Substitutions in a minibinder against PTS sugar transporter subunit IIA

The target is a bacterial PTS sugar transporter subunit IIA.

Target sequence: MRIHDYLPLTLVNANLTGTQPTSVLTELSQMIADSNEELDATRVLTVLEERERLGSTGIGNGIAIPHSKLPGLRSVILAVGRSAAGIDFDSMDGEPTHIFFVIVAPEDSVGVHLSLLARISALAEDEDVCKAMIRSKSDEDLRNTIIEADERNGD

Starting binder sequence: QRRRAAALSAEEEARLLEEFRERHFPNYEEEYFGGADEDESEEARREFRRFFRRVFRSYIRAYRRRR

Predicted structure:
């Protein structure tokens, strides 16, 4: 699998405006709900926040991977947001978080969302890729940076 | 130039691994593998281990820098 199979341009926002965890997750939850008519942004936000309270998904190098299962969902959804200023997301390395990979998955999902988590964590280990994502200039630039790095990692 | 962090003993790293798992992934068996059949569970566990190891490496790197 590749990240590009799950990341349409409509689910990329390089210009998040929120300055706190809740406001950033609200923006991303709304973006997910806007792209899927059967989803409610409040439900998406609720499950993401409940999971984040169990343990931060700020995995370092400016990256977080908020994720949760969502009852009633039929397929995995990936969304990506960028905060140029960065926010305090309780990251494991104590640094601000700039890039948010949000994953919501069906309750019975096992493979696809875990494969996405594994691929995104590989991107997060590459400091040059992380810097490029943080410095992206547009939704398209951010998406291309992610896709090209994921393709270079292969399988 | 960056200072090199002191190396962790195997015992210290094992303790940190368990604390890290409990802190960030307390329900990981149910959360990530609940409902999987035998074949799905094996592939899912392989993918989770890739993800987990990478995230733990980032945590350890930060822990060593703070010491």
């Amino acid at each position: 699998m590749r990240i590009h199979d799950y990341l349409p341009l409509t689910l990329v926002n390089a210009n998040l405006t929120g300055t706190q965890p809740t406001s950033v997750l609200t923006e991303l939850s709304q973006m997910i709900a806007d792209s899927n008519e059967e989803l409610d942004a409040t439900r998406v936000l609720t499950v993401l926040e409940e999971r984040e309270r169990l343990g931060s998904t700020g995995i370092g190098n400016g990256i977080a991977i908020p994720h949760s299962k969502l009852p009633g969902l039929r397929s995995v959804i990936l969304a990506v947001g960028r905060s140029a200023a960065g926010i305090d997301f309780d990251s494991m390395d104590g640094e601000p978080t700039h890039i948010f990979f949000v994953i919501v998955a069906p309750e019975d999902s096992v493979g696809v969302h875990l494969s996405l988590l594994a691929r995104i964590s590989a991107l997060a280990e590459d400091e040059d890729v992380c810097k490029a994502m943080i410095r992206s200039k547009s939704d398209e630039d951010l998406r291309n940076t992610i896709i090209e790095a994921d393709e270079r990692n292969g399988d | 130039q960056r200072r090199r962090a002191a190396a962790l003993s195997a015992e210290e790293e094992a303790r940190l691994l368990e604390e890290f798992r409990e802190r960030h992934f307390p329900n990981y068996e149910e959360e990530y593998f609940g409902g999987a059949d035998e074949d799905e569970s094996e592939e899912a566990r392989r993918e989770f281990r890739r993800f987990f190891r990478r995230v733990f490496r980032s945590y350890i790197r930060a822990y060593r820098r703070r010491r």

All structures and outcomes below come from computational predictions of the binding interface, and none has been measured.

Trial 1. H24Y+R54A. In the binder's first helix, His24 hydrogen-bonds to target Arg51 and Ser56 and contacts Met92. In its third, Arg54 lies along target Ala118, Ser121 and Ala122 and forms a salt bridge with Glu125. The variant is expected to be a stronger binder than the start and becomes the reference. Tyr24 keeps only target Met92, Ala54 sits against Ser121 and Glu125, and binder Tyr32 and Phe33 reach target His113 and Val110, respectively. Since polar bonds are lost, the gain may reflect a better overall fit.

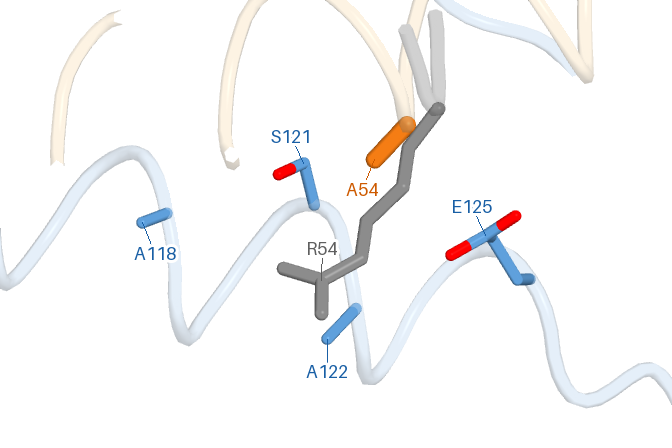
R54A beside target Ala118, Ser121, Ala122 and Glu125, with the old side chain gray, the new one orange and target residues blue. Throughout, dashed lines are the polar contacts of just the one model drawn; the discussion ignores those that don't recur across predictions.

Trial 2. Y32Q+F48M+A62K. Tyr32, in the binder's second helix, hydrogen-bonds to target His67 and nestles among His113, Leu114 and Leu117. Phe48 touches target Leu114, and Ala62 target Asp93. This combination is expected to bind more weakly than the reference. Gln32 bonds to target Lys69 and His113 but leaves the leucines, Met48 retains its contact, and Lys62 pairs with target Asp93. The new polar bonds probably cannot repay the loss of the ring and of binder Glu31's salt bridge to target Arg51.

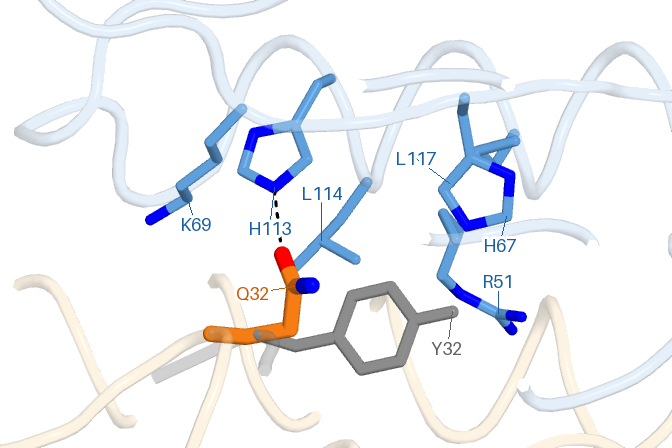
Y32Q with target Arg51, His67, Lys69, His113, Leu114 and Leu117.

Trial 3. F51M+R66M. Binder Phe51 rests on Leu117 and Ala118 of a target helix, while Arg66, near the binder's end, grazes target Met92. A weaker binder is expected. Met51 reaches the same partners, and Met66 has no lasting contact. A flexible chain may fill this hydrophobic patch less well than a rigid ring, though the contacts alone do not explain the drop.

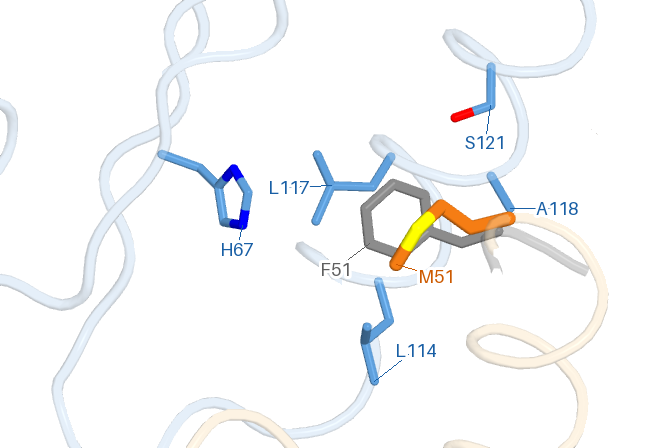
F51M with target His67, Leu114, Leu117, Ala118 and Ser121.

Trial 4. N27R+E47A+A54P. Asn27 lies in a binder loop, clear of the target. Glu47 contacts target Leu114 and Ser115, and Ala54 target Ser121 and Glu125. The result is expected to be a weaker binder. Arg27 also finds no partner, Ala47 gives up target Ser115, and Pro54 keeps alanine's neighbors. Proline lacks the backbone hydrogen a helix needs, so it may strain the binder's main contact helix.

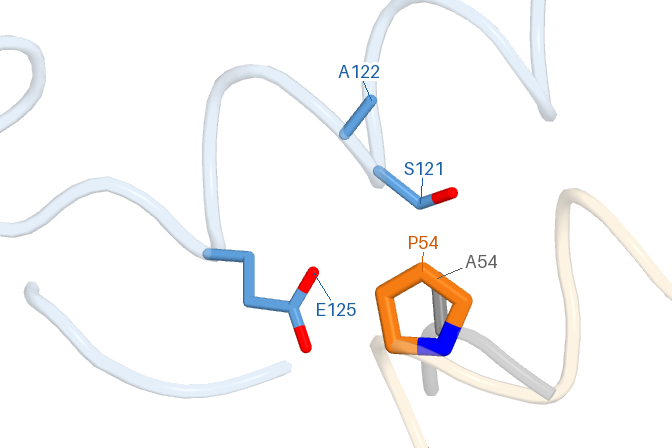
A54P beside target Ser121, Ala122 and Glu125.

Trial 5. E31R+A44E+S58A. Binder Glu31 forms a salt bridge with target Arg51, Ala44 skims target Val110 and Leu114, and Ser58 hydrogen-bonds to the backbone of target Ile59. Together the substitutions are expected to weaken binding. Glu44 adds contact around target Val110, Gly111 and Leu114, but Ala58 cannot make serine's bond, and Arg31 brings a positive charge close to target Arg51. Turning attraction into repulsion is a likely cost.

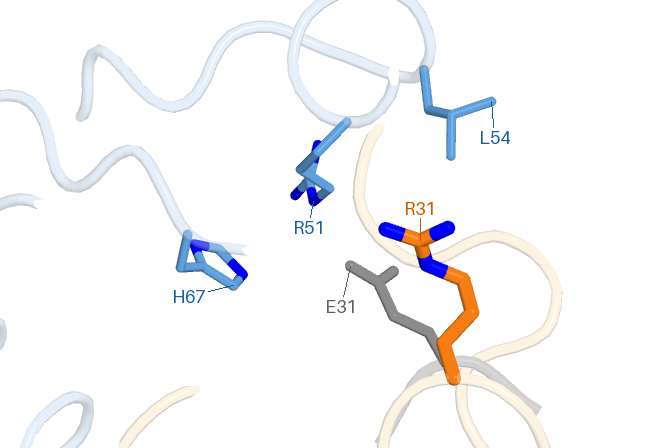
E31R with target Arg51, Leu54 and His67.

Trial 6. Y24S+Y32W+A44V. Binder Tyr24 touches target Met92, Tyr32 bonds to target His67 beside Leu114 and Leu117, and Ala44 lies at the fringe of target Val110. The variant is expected to be a much weaker binder. Ser24 bonds to target Arg51 and Ser56, and Val44 meets Val110. Trp32 makes broad contact but loses the bond to target His67, while binder Phe33 leaves target Val110 and Leu114. The larger ring may disturb the seating of the second helix.

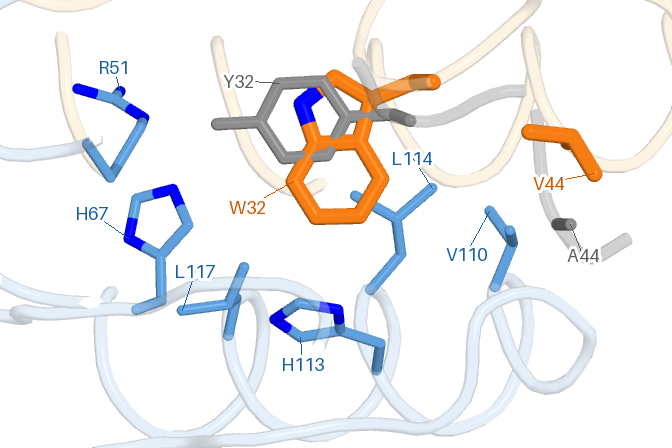
Y32W and A44V with target Arg51, His67, Val110, His113, Leu114 and Leu117.

Trial 7. E31H+Y32G+S58A. These binder positions supply the salt bridge to target Arg51, the ring against target His67 and Leu114, and the hydrogen bond to target Ile59. Much weaker binding is expected. Neither His31 nor Gly32 stays in touch with the target, Ala58 hardly reaches it, and binder Phe33 loses its partners too. Glycine removes the side chain and favors helices poorly, which plausibly helps release this whole stretch.

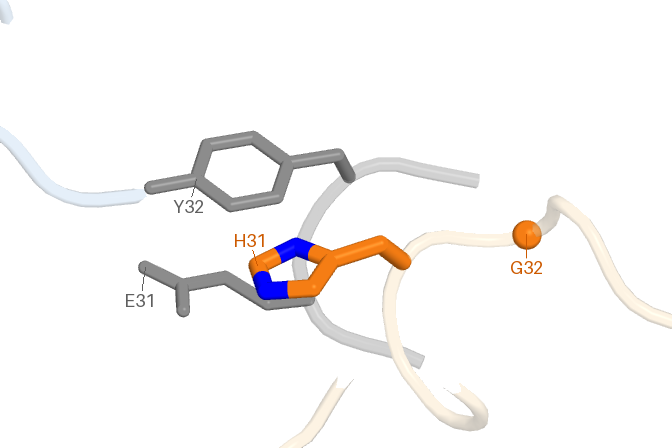
Y32G and E31H, with the old binder superimposed on the new pose and no target residue near enough to draw.

Trial 8. F33L+R66H. Binder Phe33 lies against target Val110 and Leu114, and Arg66 brushes target Met92. The variant is expected to be about as strong a binder as the reference, which is retained. Leu33 only skims target Leu114, and His66 target Asp93. Meanwhile binder Ala36 takes up target Val110, and binder Tyr32 bonds to target Arg51. Neighboring residues appear able to compensate for the smaller hydrophobic side chain.

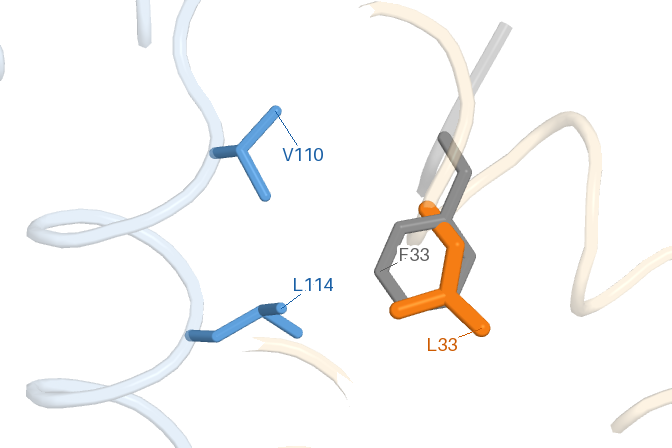
F33L beside target Val110 and Leu114.

Trial 9. E31K+A54L+R61K. Binder Glu31 pairs with target Arg51, Ala54 faces target Ser121 and Glu125, and Arg61 lightly touches target Asn61 and Glu127. This set is expected to make a much weaker binder. Lys31 forfeits the salt bridge, Leu54 gains no partners despite its bulk, and Lys61 remains marginal. As in trial 5, a positive charge at binder position 31 seems ill suited to the target's arginine.

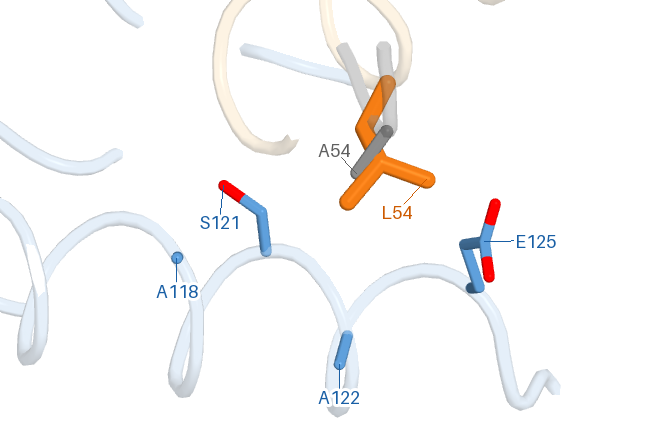
A54L with target Ala118, Ser121, Ala122 and Glu125.

Trial 10. S41A+R50K+S58I. All lie in the binder's third helix. Ser41 has no target partner, Arg50 grazes target Ala118 and Ser121, and Ser58 bonds to the backbone of target Ile59. A stronger binder is expected, and all three substitutions pass into the new reference. Ala41 stays off the interface, Lys50 settles against target Ala118, and Ile58 spans target Ile59, Gly60, Ala124 and Glu125. Binder Glu47 also gains a hydrogen bond to target Ser115. Filling the space between a target loop and helix with isoleucine is a plausible reason, although its effect is not isolated.

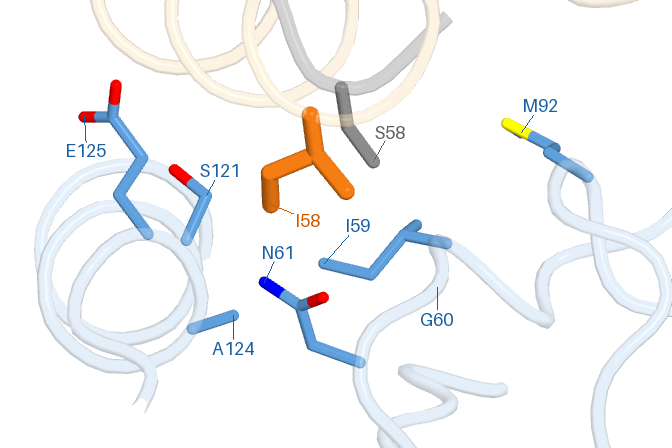
S58I among target Ile59, Gly60, Asn61, Met92, Ser121, Ala124 and Glu125.

Trial 11. F20Q+Y32Q+F33H. In the new reference, binder Phe20 touches target Met92, Tyr32 holds target His67 and Leu114, and Phe33 shares that leucine. The variant is expected to bind much more weakly. Gln20 loses contact, Gln32 only brushes target Leu114, and His33 is left at the edge of target Lys69. More polar side chains probably cover these hydrophobic surfaces poorly.

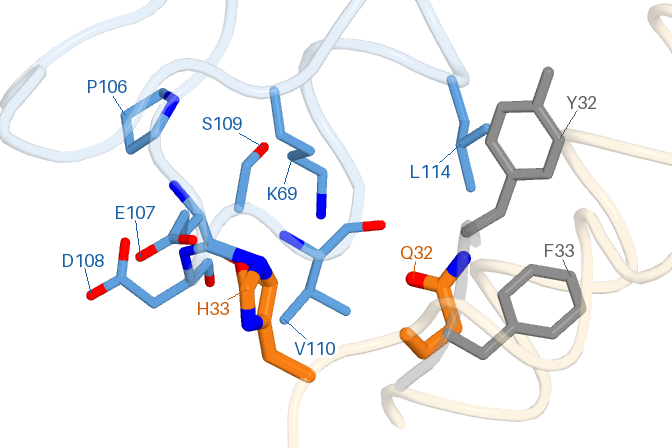
Y32Q and F33H near target Lys69, Val110 and Leu114, with the old binder superimposed on the new pose.

Trial 12. Y32T+E47T+A54Y. Binder Tyr32 bonds to target His67, Glu47 bonds to target Ser115, and both contact Leu114. Ala54 sits by target Ser121 and Glu125. The prediction is for a much weaker binder. Both hydrogen bonds disappear, and Thr32 scarcely reaches target Leu114, though Thr47 still touches it. Tyr54 adds target Ala122, apparently too little to offset the reach lost with the short threonines.

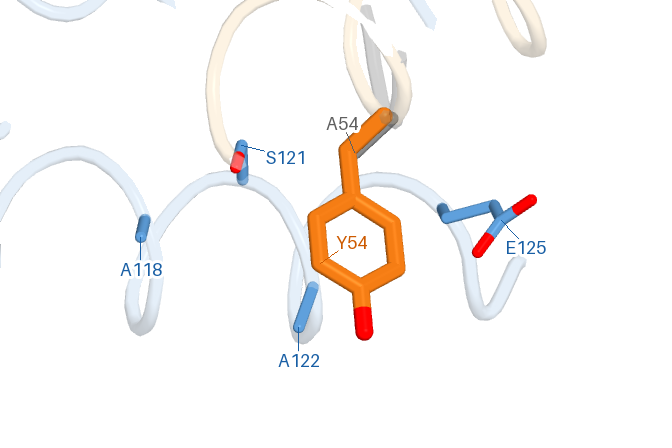
A54Y with target Ala118, Ser121, Ala122 and Glu125.

Trial 13. F20D+I58R. Binder Phe20 covers target Met92, and Ile58 fits between target Ile59, Gly60, Ala124 and Glu125. With both replaced, the design is expected to be a much weaker binder. Asp20 makes no lasting contact. Arg58 bonds to the backbone of target Ile59 and touches Gly60 but abandons the target helix, and binder Arg65 loses its salt bridge to target Glu127. Charged groups seem poor replacements for this nonpolar packing.

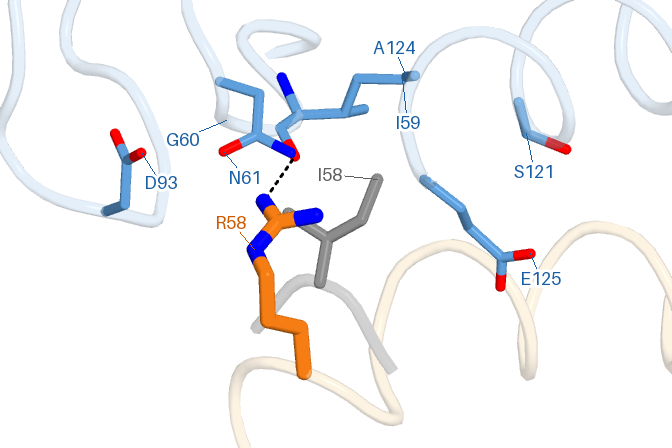
I58R with target Ile59, Gly60, Asn61, Asp93, Ala124 and Glu125.

Trial 14. F20I+E31L+R65Y. Binder Phe20 contacts target Met92, while Glu31 and Arg65 form salt bridges with target Arg51 and Glu127, respectively. Binding is expected to be weaker. Leu31 lies against target Arg51 and Leu54 but has no charge to offer, and Ile20 and Tyr65 both fall out of contact. The lost charge pairs may contribute, and hydrophobicity alone does not appear sufficient at binder position 20.

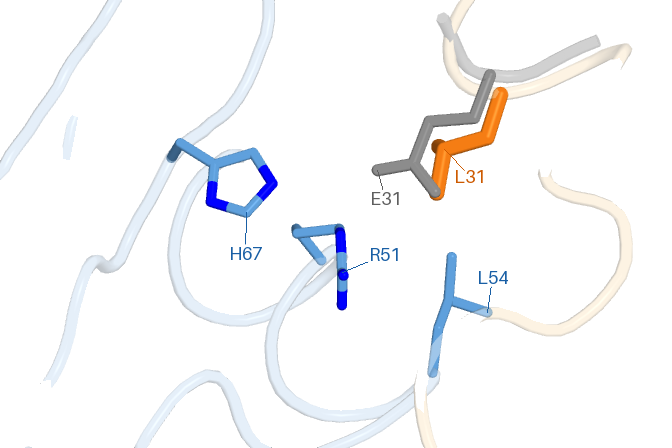
E31L with target Arg51, Leu54 and His67.

Trial 15. Y32V+E47Y+F51T. Binder Tyr32 engages target His67 and Leu114, Glu47 target Leu114 and Ser115, and Phe51 target Leu117, Ala118 and Ser121. A much weaker binder is expected here. Val32 loses touch, Tyr47 extends to target Ala118 without bonding to Ser115, and Thr51 makes only a bond to the Ala118 backbone. Binder Phe33 and Phe48 also leave target Leu114, suggesting that the aromatic cluster depends on its members supporting one another.

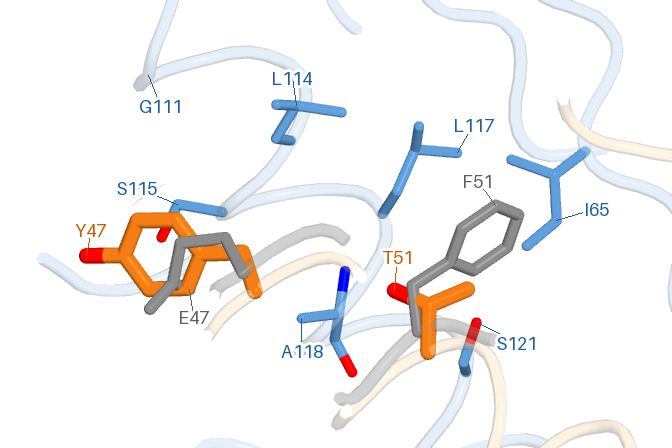
E47Y and F51T with target Ile65, Leu114, Ser115, Leu117, Ala118 and Ser121.

Trial 16. I58T+Y59R. Binder Ile58 bridges the target's Ile59 loop and Ala124 helix, while binder Tyr59 just reaches target Met92. The pair is expected to yield a weaker binder. Arg59 lies along target Met92 and bonds to its backbone, but Thr58 retains only target Gly60. Threonine is branched like isoleucine, yet smaller and polar, and probably leaves the site underfilled.

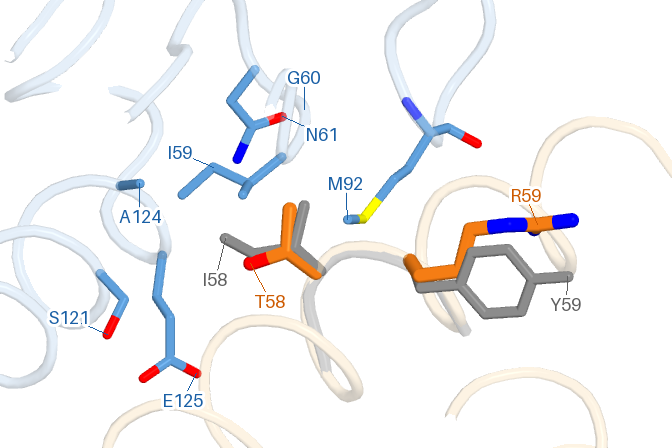
I58T and Y59R with target Ile59, Gly60, Met92, Ala124 and Glu125.

Trial 17. F51I+I58Y. Binder Phe51 rests on target Leu117, Ala118 and Ser121, and Ile58 contacts target Ile59, Gly60, Ala124 and Glu125. This variant is expected to be a much weaker binder. Ile51 drops target Ser121. Tyr58 hydrogen-bonds to target Asn61 and Ala124 but leaves Ile59 and Gly60. Binder Glu47 and Arg66 lose their bonds to target Ser115 and Asp93, so the altered shapes may unsettle much of the third helix.

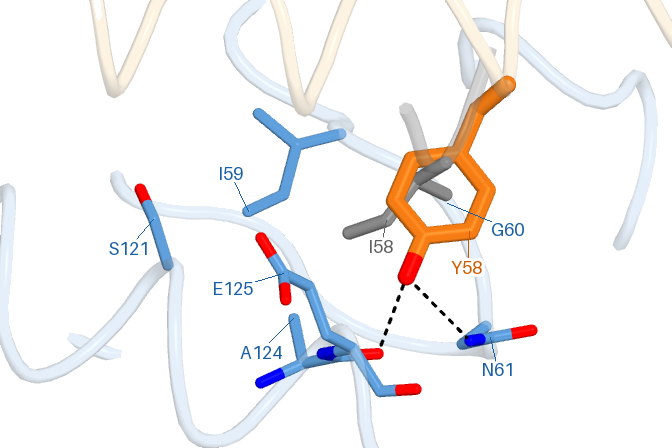
I58Y with target Ile59, Gly60, Asn61, Ser121, Ala124 and Glu125.

Trial 18. E40K+V55G+R57F. Binder Glu40 grazes target Val110, Val55 sits against target Ile59 and Met92, and Arg57 forms a salt bridge with target Glu125. The substitutions are expected to give weaker binding. Lys40 stays peripheral, Gly55 hardly meets valine's partners, and Phe57 touches target Glu125 without pairing with its charge. Binder Phe51 moves from target Ala118 toward Ile59 and His67, perhaps into the gap that glycine leaves.

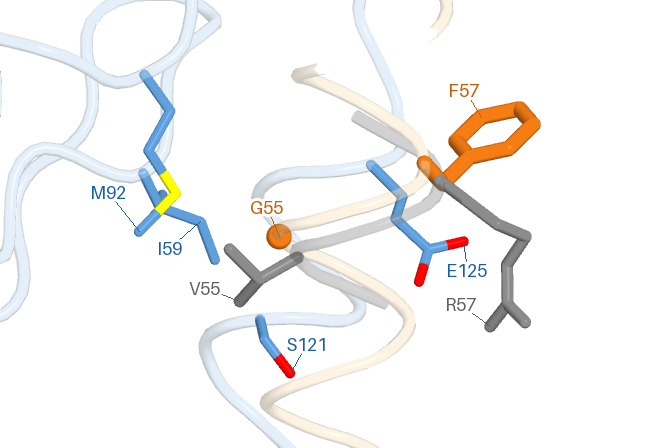
V55G and R57F with target Ile59, Met92, Ser121 and Glu125.

Trial 19. Y59L+R65I. Binder Tyr59 lightly contacts target Met92, and Arg65 pairs with target Glu127. The expectation is a weaker binder. Leu59 makes firmer contact with target Met92, but Ile65 has no partner, and binder Ala62 leaves target Asp93. As in trial 14, losing the salt bridge at position 65 is a likely contributor.

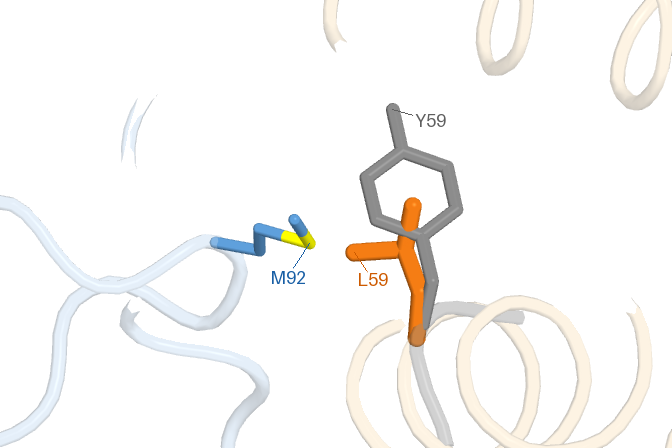
Y59L beside target Met92.

The best design overall is the reference from trial 10, carrying H24Y+S41A+R50K+R54A+S58I. It is expected to be a much stronger binder than the start, and its interface is predicted with confidence.

Final binder sequence: QRRRAAALSAEEEARLLEEFRERYFPNYEEEYFGGADEDEAEEARREFRKFFRAVFRIYIRAYRRRR

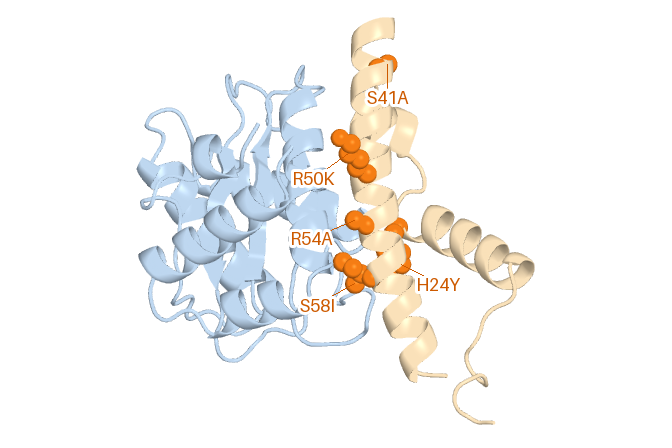
The whole final complex, with the target pale blue, the binder pale orange and side chains that differ from the start as orange spheres.

Every trial combines substitutions, so preferences at single positions remain inferences. The predictions favor an aromatic cluster over target Leu114, Leu117 and Ala118, built around binder Tyr32, Phe48 and Phe51. Tyrosine suits position 32 because it can both pack and hydrogen-bond to target His67, and every variant replacing it or Phe51 is expected to bind more weakly. Position 33 appears to tolerate leucine.

Around target Ile59 and Met92, the predictions favor nonpolar side chains of matching shape: binder Phe20, Tyr24, Val55 and Ile58, with a small Ala54 against the neighboring target helix. At the edges they favor complementary polar groups, namely binder Glu31 for target Arg51, binder Glu47 for target Ser115, and binder arginines at 57, 61 and 65 for target Glu125 and Glu127.

They disfavor positive charge at binder position 31, glycine or proline at helical contact positions, and smaller, polar or bulkier replacements for Ile58. In these models, a new hydrogen bond rarely makes up for lost hydrophobic packing.